# Side-chain substitutions in a nanobody against a MarR-type domain protein

The target is an HTH marR-type domain-containing protein from Actinomycetes.

Target sequence: MDDEAIQGSGGQAPPGTFEAELTDALVGIQRLIRRRLRGGLAGPRLRGAEVELLRLVESRPGIGVSEAAKELHLASNSVSTLVNQLVRDAYLIRETDPADRRAARLRLTGAAKKRLADWHRRRADLVGRQLSRLDEADRDALHAALPALRRLAGRLREDIEEPVSAQAGATAAPEAPWTEDTPS

Starting nanobody, numbered sequentially along the chain like the target: QVQLQESGGGLVQAGGSLRLSCAASERIDRLNAMGWFRQGPGKEREFAAAIEPLTGITYYADSVKGRFTISRDNDKNTVYLQMNSLKPDDTAVYYCAADDFGEGGQHWDSEDYDYWGQGTQVTVSS

The predicted pose of the binder on its target:
Amino acid sequence: MDDEAIQGSGGQAPPGTFEAELTDALVGIQRLIRRRLRGGLAGPRLRGAEVELLRLVESRPGIGVSEAAKELHLASNSVSTLVNQLVRDAYLIRETDPADRRAARLRLTGAAKKRLADWHRRRADLVGRQLSRLDEADRDALHAALPALRRLAGRLREDIEEPVSAQAGATAAPEAPWTEDTPS
Amino acid sequence: QVQLQESGGGLVQAGGSLRLSCAASERIDRLNAMGWFRQGPGKEREFAAAIEPLTGITYYADSVKGRFTISRDNDKNTVYLQMNSLKPDDTAVYYCAADDFGEGGQHWDSEDYDYWGQGTQVTVSS
């Protein structure tokens, strides 16, 4: 019985199919990781969109607001709002383009780079501890599946009006690493 | 700890309008998302609408798109749900929810929200 309602309503794929089982596994793993990392420790919490902007700037230092908006599928004024907040929090530097004073180029601060690295480390440690408790066959199966999962993610990205950037997926872009291990 | 208080529910005739409010105990522009979920009689709780308070980006369930509008007032730490063209099927307890954890959450998934109000009843008579 399909109980799918609408986009974003928590609908589920049909039970028992490979598609349903794969979807449940991916969403469930992400939710469990999030829950284990929820309840953050000291420091300002970053919103999901802020983390995505920081990762984009990390991979493409000097990117402008207009181009970042296209990459993130956001309106330019939404990206400007995010940039303003991140500059206030000392995570971004906005530089004036010498050729066009109305254009801004974005670079990470050292604090932002450290924050992203700390987040990645915390998540990798959590997942790594659980992977070490799996038997070798299960770890090998997960490792072998990574290229297919990356290709699936690429196909999903192509269904959006903006094409998948050829370079955006080349970096192993981790999530923000600032949350604490408080149970959710 | 975010505390949420809904208000604005009530009885309305089909075709009518209501506006729900959800006041938060702290700055909402620090939250990743705020949303409205609803639970009709004998049904599972389902997503209605969500907003990212900093940017104003909104999300809607297909069943309410075009009829409901979510908005926020960051100065009052309040999110609103304007519900127009109400139908008997909109009868439900409406819950406000907040997600203060950044990356990885899906705004339409109730399990990604940590903080919930007590709910406010909306009843649409035919």

All structures and outcomes presented here come from computation, and none has been measured experimentally.

## 1. D100->E and G104->R

Computationally, the candidate carrying D100->E and G104->R in CDR3 binds less favorably than the starting design. Originally, binder D100 forms a salt bridge with target R45, and binder G104 grazes target Q30 and R34. The candidate has no reliable pose, so its contacts are unknown, although an arginine near R34 could be repelled. The starting design remains the incumbent.

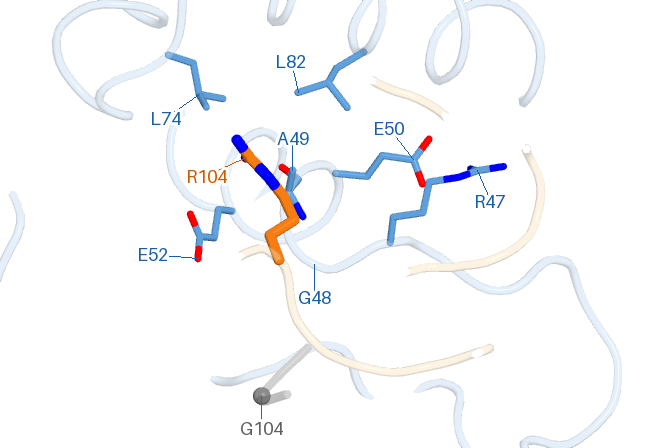
G104->R laid onto the earlier pose near target R47, G48, A49 and E52, with the old side chain gray, the new one orange and target residues blue. These views use one predicted model apiece and draw its polar contacts as dashes; the description keeps to bonds found in a majority of the models.

## 2. G105->R

The G105->R candidate's engagement with the target likely intensifies. The CDR3 glycine only brushes target Q30 and R34, whereas the arginine lies against A49, E52 and L74, forms a salt bridge with E52 and hydrogen-bonds to the L72 backbone. This charge pairing apparently outweighs a shift that moves binder F101 off target R34, L37 and W119 and onto R45. The substitution is carried forward.

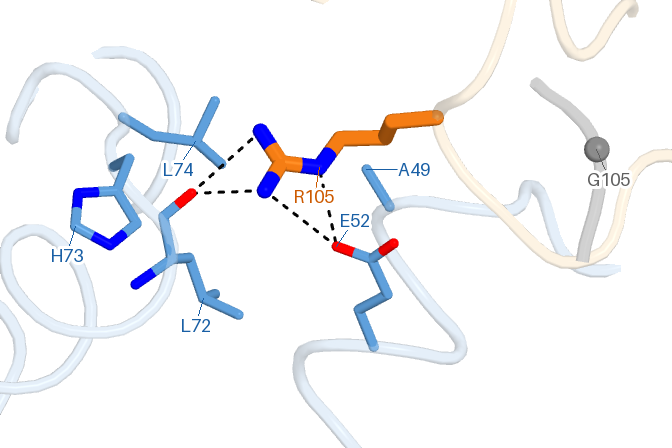
G105->R with target A49, E52, L72 and L74, the old binder laid onto the new pose.

## 3. F101->E and R105->G

For F101->E with R105->G, the predicted outcome is a loss of affinity. Binder position 101 exchanges its packing against target R38 and R45 for a backbone hydrogen bond to R34, while position 105 gives up the E52 salt bridge and the surrounding contacts. Either loss could be responsible, and both substitutions are discarded.

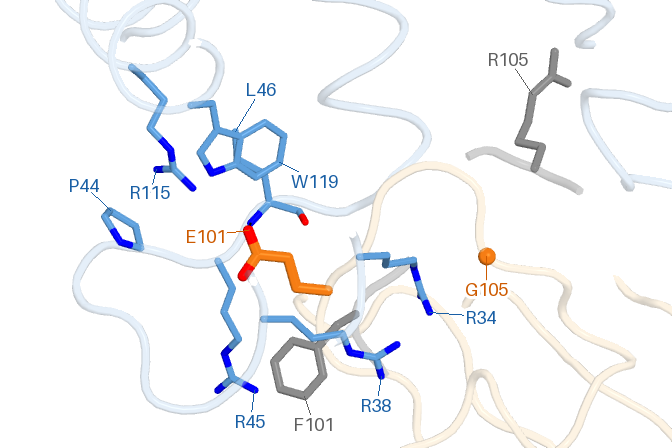
F101->E and R105->G, with target R34, R38 and R45.

## 4. T58->R and G104->L

In the model, the candidate carrying T58->R and G104->L binds far more favorably than the incumbent. In CDR2, T58 has no stable contact, and the arginine only skims target W178, T179 and E180. In CDR3, leucine packs against target R34, where glycine offers no side chain. The pose shifts, returning binder F101 to target R34, L37 and W119, although binder R105 loses its bond to target L72. The added nonpolar packing may explain the gain, but the two changes are not separated here. Both are kept.

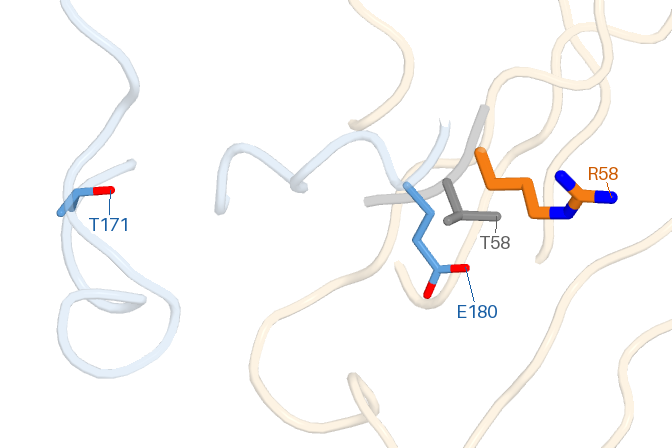
T58->R, with target T171 and E180.

## 5. L54->G and R105->G

With L54->G and R105->G, engagement likely fades sharply. In the incumbent, CDR2 residue L54 rests on target R47, T81 and Q85, and binder R105 pairs with target E52. Removing both side chains leaves no dependable pose, plausibly because two separate anchors disappear at once. The incumbent stands.

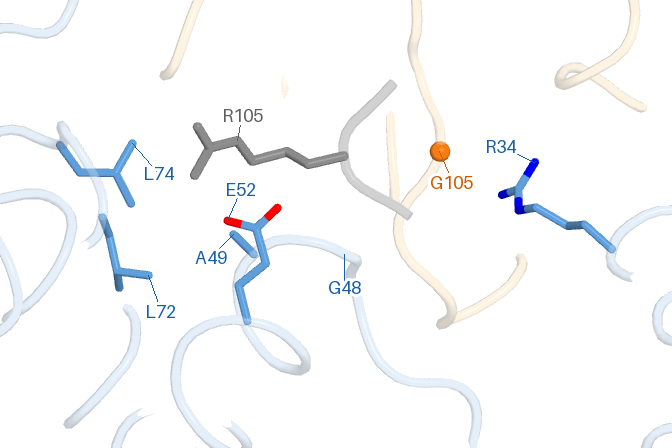
R105->G laid onto the earlier pose, with target G48, A49, E52 and L74.

## 6. L104->G

For L104->G, the prediction is a large loss of affinity. The glycine no longer packs against target R34 and merely grazes G48. As the pose shifts, binder G102 and E103 lose backbone hydrogen bonds to target R34 and L46, respectively. Since binder R58 is still present, this reversion isolates the leucine, which seems both to cover the aliphatic stem of R34 and to position the loop. L104 is retained.

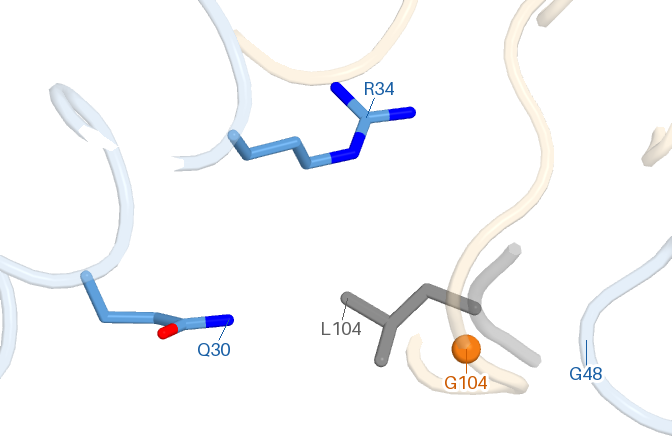
L104->G, with target Q30, R34 and G48.

## 7. T55->S and Y59->W

The candidate carrying T55->S and Y59->W in CDR2 is computed to bind far less favorably than the incumbent. Threonine packs against target T81 and L82, but serine, one methyl group smaller, only brushes S78 and L82. Tryptophan loses the tyrosine's faint contact with target P177 and T179. The shifted pose also breaks the backbone bonds of binder G102 and E103. Neither substitution can be blamed alone, and neither is kept.

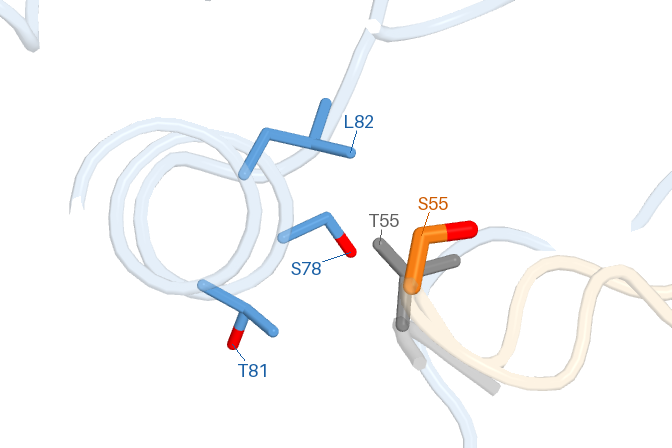
T55->S, with target S78, T81 and L82.

## 8. D100->E and F101->L

Engagement likely weakens with D100->E and F101->L. Binder D100 holds target R45 through a salt bridge and a backbone hydrogen bond, whereas the longer glutamate hardly reaches it. Leucine packs against target R38 and R45 but abandons the phenylalanine's contacts with R34, L37 and W119. Preserving charge and hydrophobicity thus appears insufficient when shape changes, and the incumbent is unchanged.

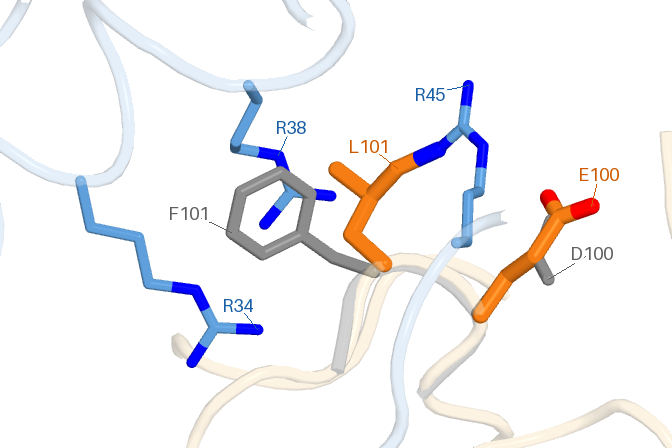
F101->L and D100->E with target R34, R38 and R45, the old binder laid onto the new pose.

## 9. D112->Q and D114->Q

For D112->Q with D114->Q in CDR3, the predicted outcome is a gain of affinity. The aspartates form salt bridges with target R34 and R38, respectively. Binder Q112 still packs against R34 and hydrogen-bonds to it through both side chain and backbone, while Q114 makes only glancing contact. The contacts do not readily explain a gain, although neutral amides may cost less to desolvate or ease repulsion within this acidic loop. Both substitutions pass into the incumbent.

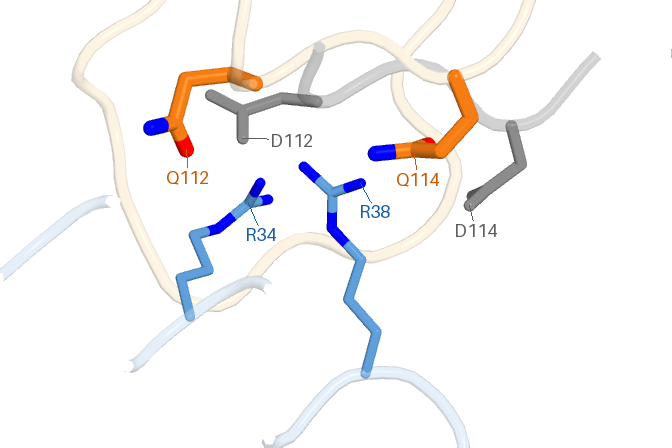
D112->Q and D114->Q, with target R34 and R38.

## 10. T55->I and D99->M

Computationally, the candidate carrying T55->I and D99->M binds much less favorably than the incumbent. Binder T55 sits against target T81 and L82, and binder D99 forms the remaining salt bridge with target R34. No credible pose emerges for the candidate. Loss of that charge pair or crowding by isoleucine could be the cause, and both substitutions are dropped.

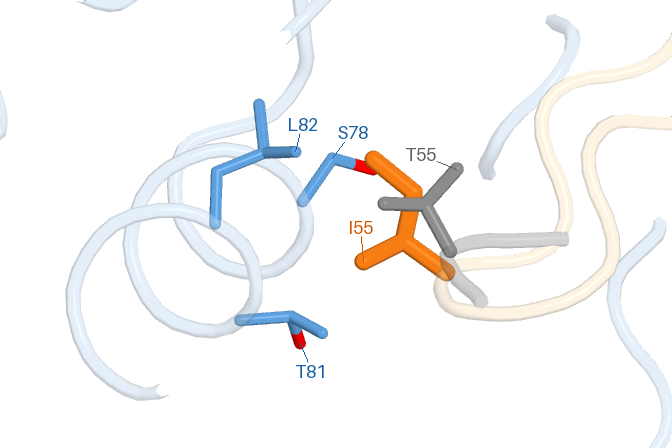
T55->I laid onto the earlier pose, with target S78, T81 and L82.

## 11. F101->E

The F101->E candidate's engagement likely fades. The phenylalanine sits among target R34, L37, R38 and W119, whereas glutamate lies against R45 and makes a backbone hydrogen bond to R34. The loop finds new backbone bonds, but binder E103 loses its salt bridge with target R115. Despite the nearby arginines, this site seems to reward an aromatic ring over a complementary charge. F101 stays.

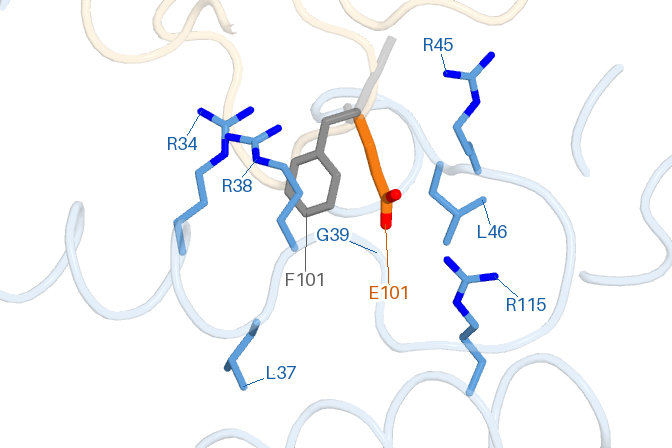
F101->E, with target R34, L37, R38 and R45.

## 12. T55->S and F101->N

For T55->S with F101->N, a large loss of affinity is predicted. Serine keeps contact with target L82 but not T81, and asparagine retains only R38 from the phenylalanine's site. Binder G102 also loses its hydrogen bond to target R34. Both substitutions remove nonpolar surface, a plausible shared cause, and neither is adopted.

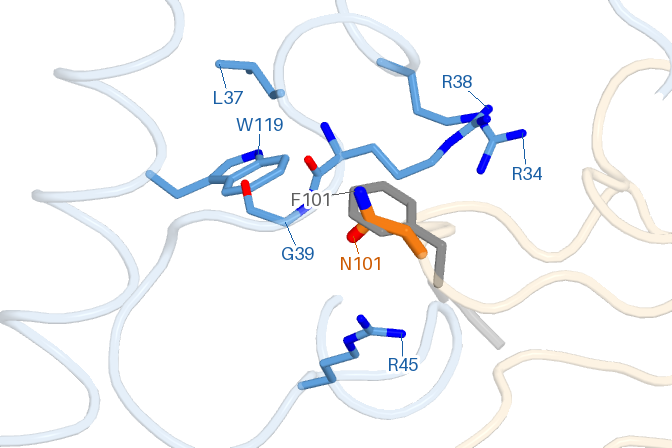
F101->N, with target R34, L37, R38 and W119.

## 13. L54->I

In the model, the candidate carrying L54->I binds far less favorably than the incumbent. Isoleucine keeps the leucine's contacts with target R47, T81 and Q85 and adds L82, so its own contacts do not explain the result. However, the pose shifts, and binder T55 and I57 lose their packing against target T81 and S78, respectively. Branching close to the backbone may unseat these neighbors. L54 is retained.

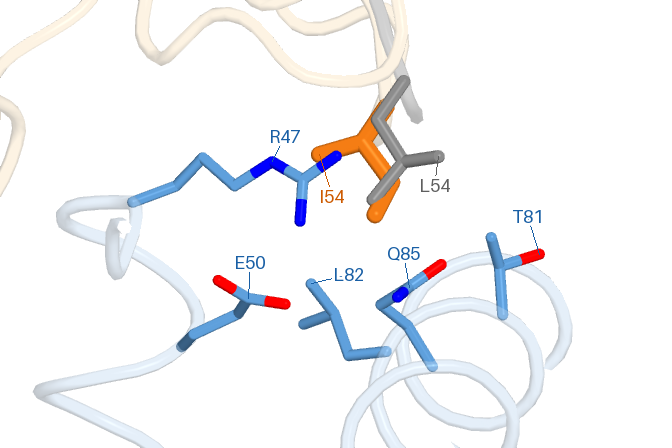
L54->I, with target R47, T81, L82 and Q85.

## 14. T55->F and R58->H

With T55->F and R58->H, engagement likely falls steeply. Phenylalanine extends the threonine's contacts to target R47, E50 and Q85, but binder L54 loses T81 and Q85, suggesting competition for one surface. Binder R58, which in the incumbent forms a salt bridge with target E180, gives way to a histidine resting on D181. Either change may contribute, and the incumbent stands.

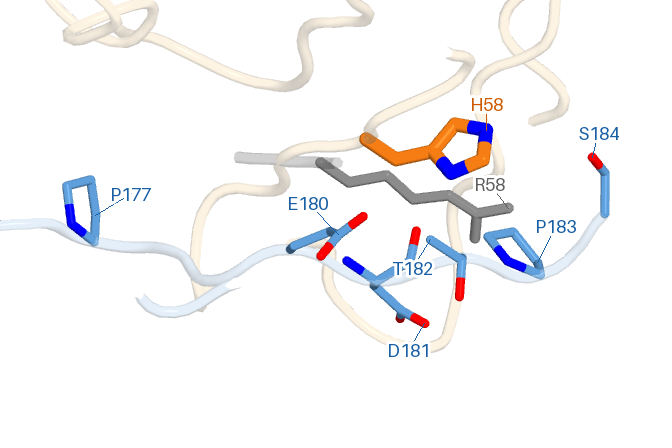
R58->H, with target E180 and D181.

## 15. G56->P and E103->L

For G56->P with E103->L, the prediction is a large loss of affinity. Binder G56 has no stable target contact, but proline could distort CDR2. Binder E103 pairs its backbone with that of target L46, packs against W119 and forms a salt bridge with R115 that leucine cannot make. The candidate yields no reliable pose to distinguish these explanations and is set aside.

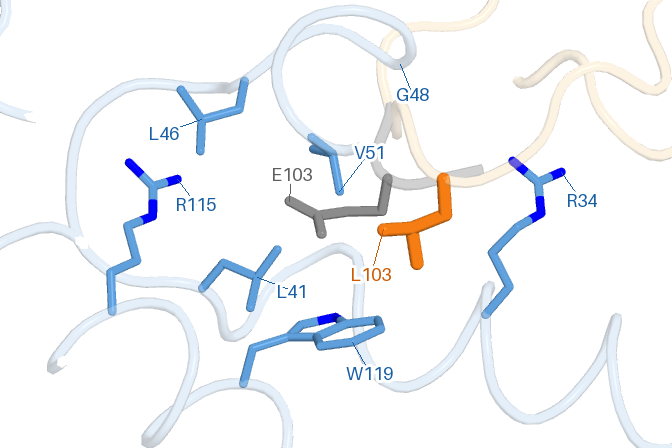
E103->L laid onto the earlier pose, with target L46, R115 and W119.

## 16. G102->A

The candidate carrying G102->A is computed to bind far less favorably than the incumbent. The glycine backbone hydrogen-bonds to target R34, whereas alanine packs against L46 and R47 instead. In the shifted pose, binder F101 leaves target W119 and binder N32 leaves target R47. Even one methyl group appears incompatible with the incumbent's loop arrangement, so G102 stays.

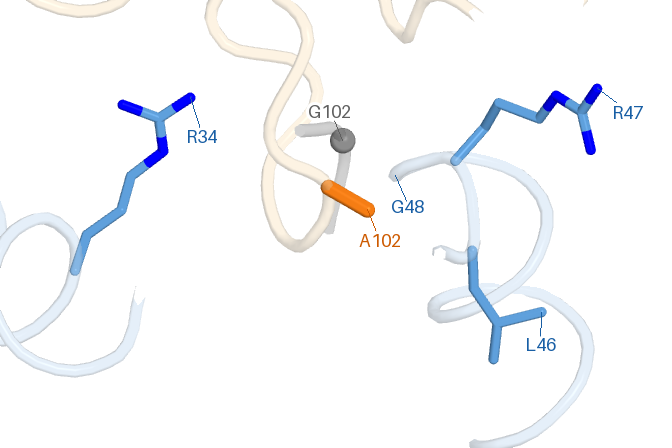
G102->A, with target R34, L46 and R47.

## 17. E111->D

The E111->D candidate's engagement likely remains steady. Both acids pack against target R31, and in a shifted pose the aspartate trades a backbone hydrogen bond to R38 for a salt bridge with R35. With several arginines nearby, this CDR3 position seems to tolerate either length. The incumbent keeps E111.

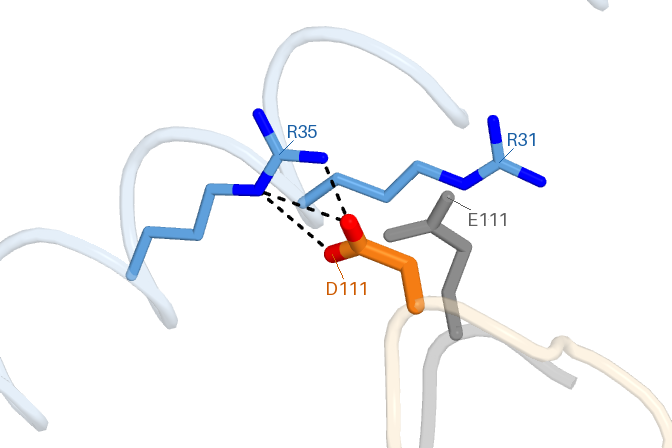
E111->D, with target R31 and R35.

## The final design and what the predictions favor

The best design overall is candidate 9, which carries T58->R, G104->L, G105->R, D112->Q and D114->Q. It has a confidently modelled interface and is predicted to bind far more favorably than the starting design.

Final sequence: QVQLQESGGGLVQAGGSLRLSCAASERIDRLNAMGWFRQGPGKEREFAAAIEPLTGIRYYADSVKGRFTISRDNDKNTVYLQMNSLKPDDTAVYYCAADDFGELRQHWDSEQYQYWGQGTQVTVSS

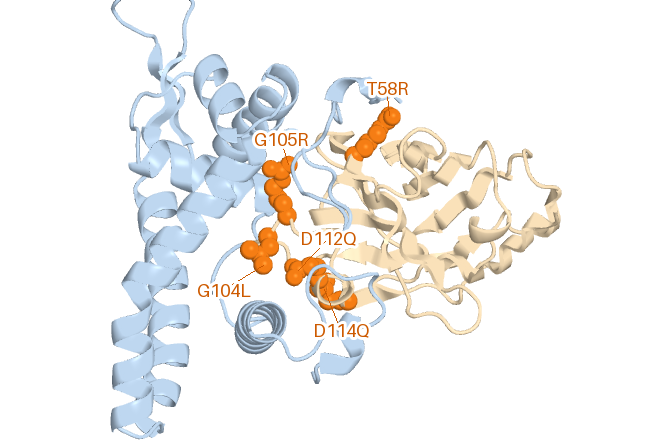
The final complex, with the target pale blue, the binder pale orange and side chains that differ from the start as orange spheres.

The predictions favor a CDR3 that packs closely around target R34. Single substitutions support aromatic F101 against target R34, L37, R38 and W119, glycine at binder position 102, leucine at 104, and arginine at 105 facing target E52. Binder D99, D100 and E103 pair with target R34, R45 and R115, respectively, although none is varied alone. Binder position 111 accepts either acid, and glutamines at 112 and 114 are jointly preferred to aspartates.

In CDR2, the models favor L54 and T55 on the target surface around T81, L82 and Q85. Binder R58 reaches target E180, but its separate value is uncertain.

The predictions argue against replacing the ring of F101, adding a side chain at binder position 102, removing one at 104 or 105, or reshaping the L54 and T55 pair. They also caution against answering every target arginine with an acid, since well-fitted packing appears to matter here alongside charge.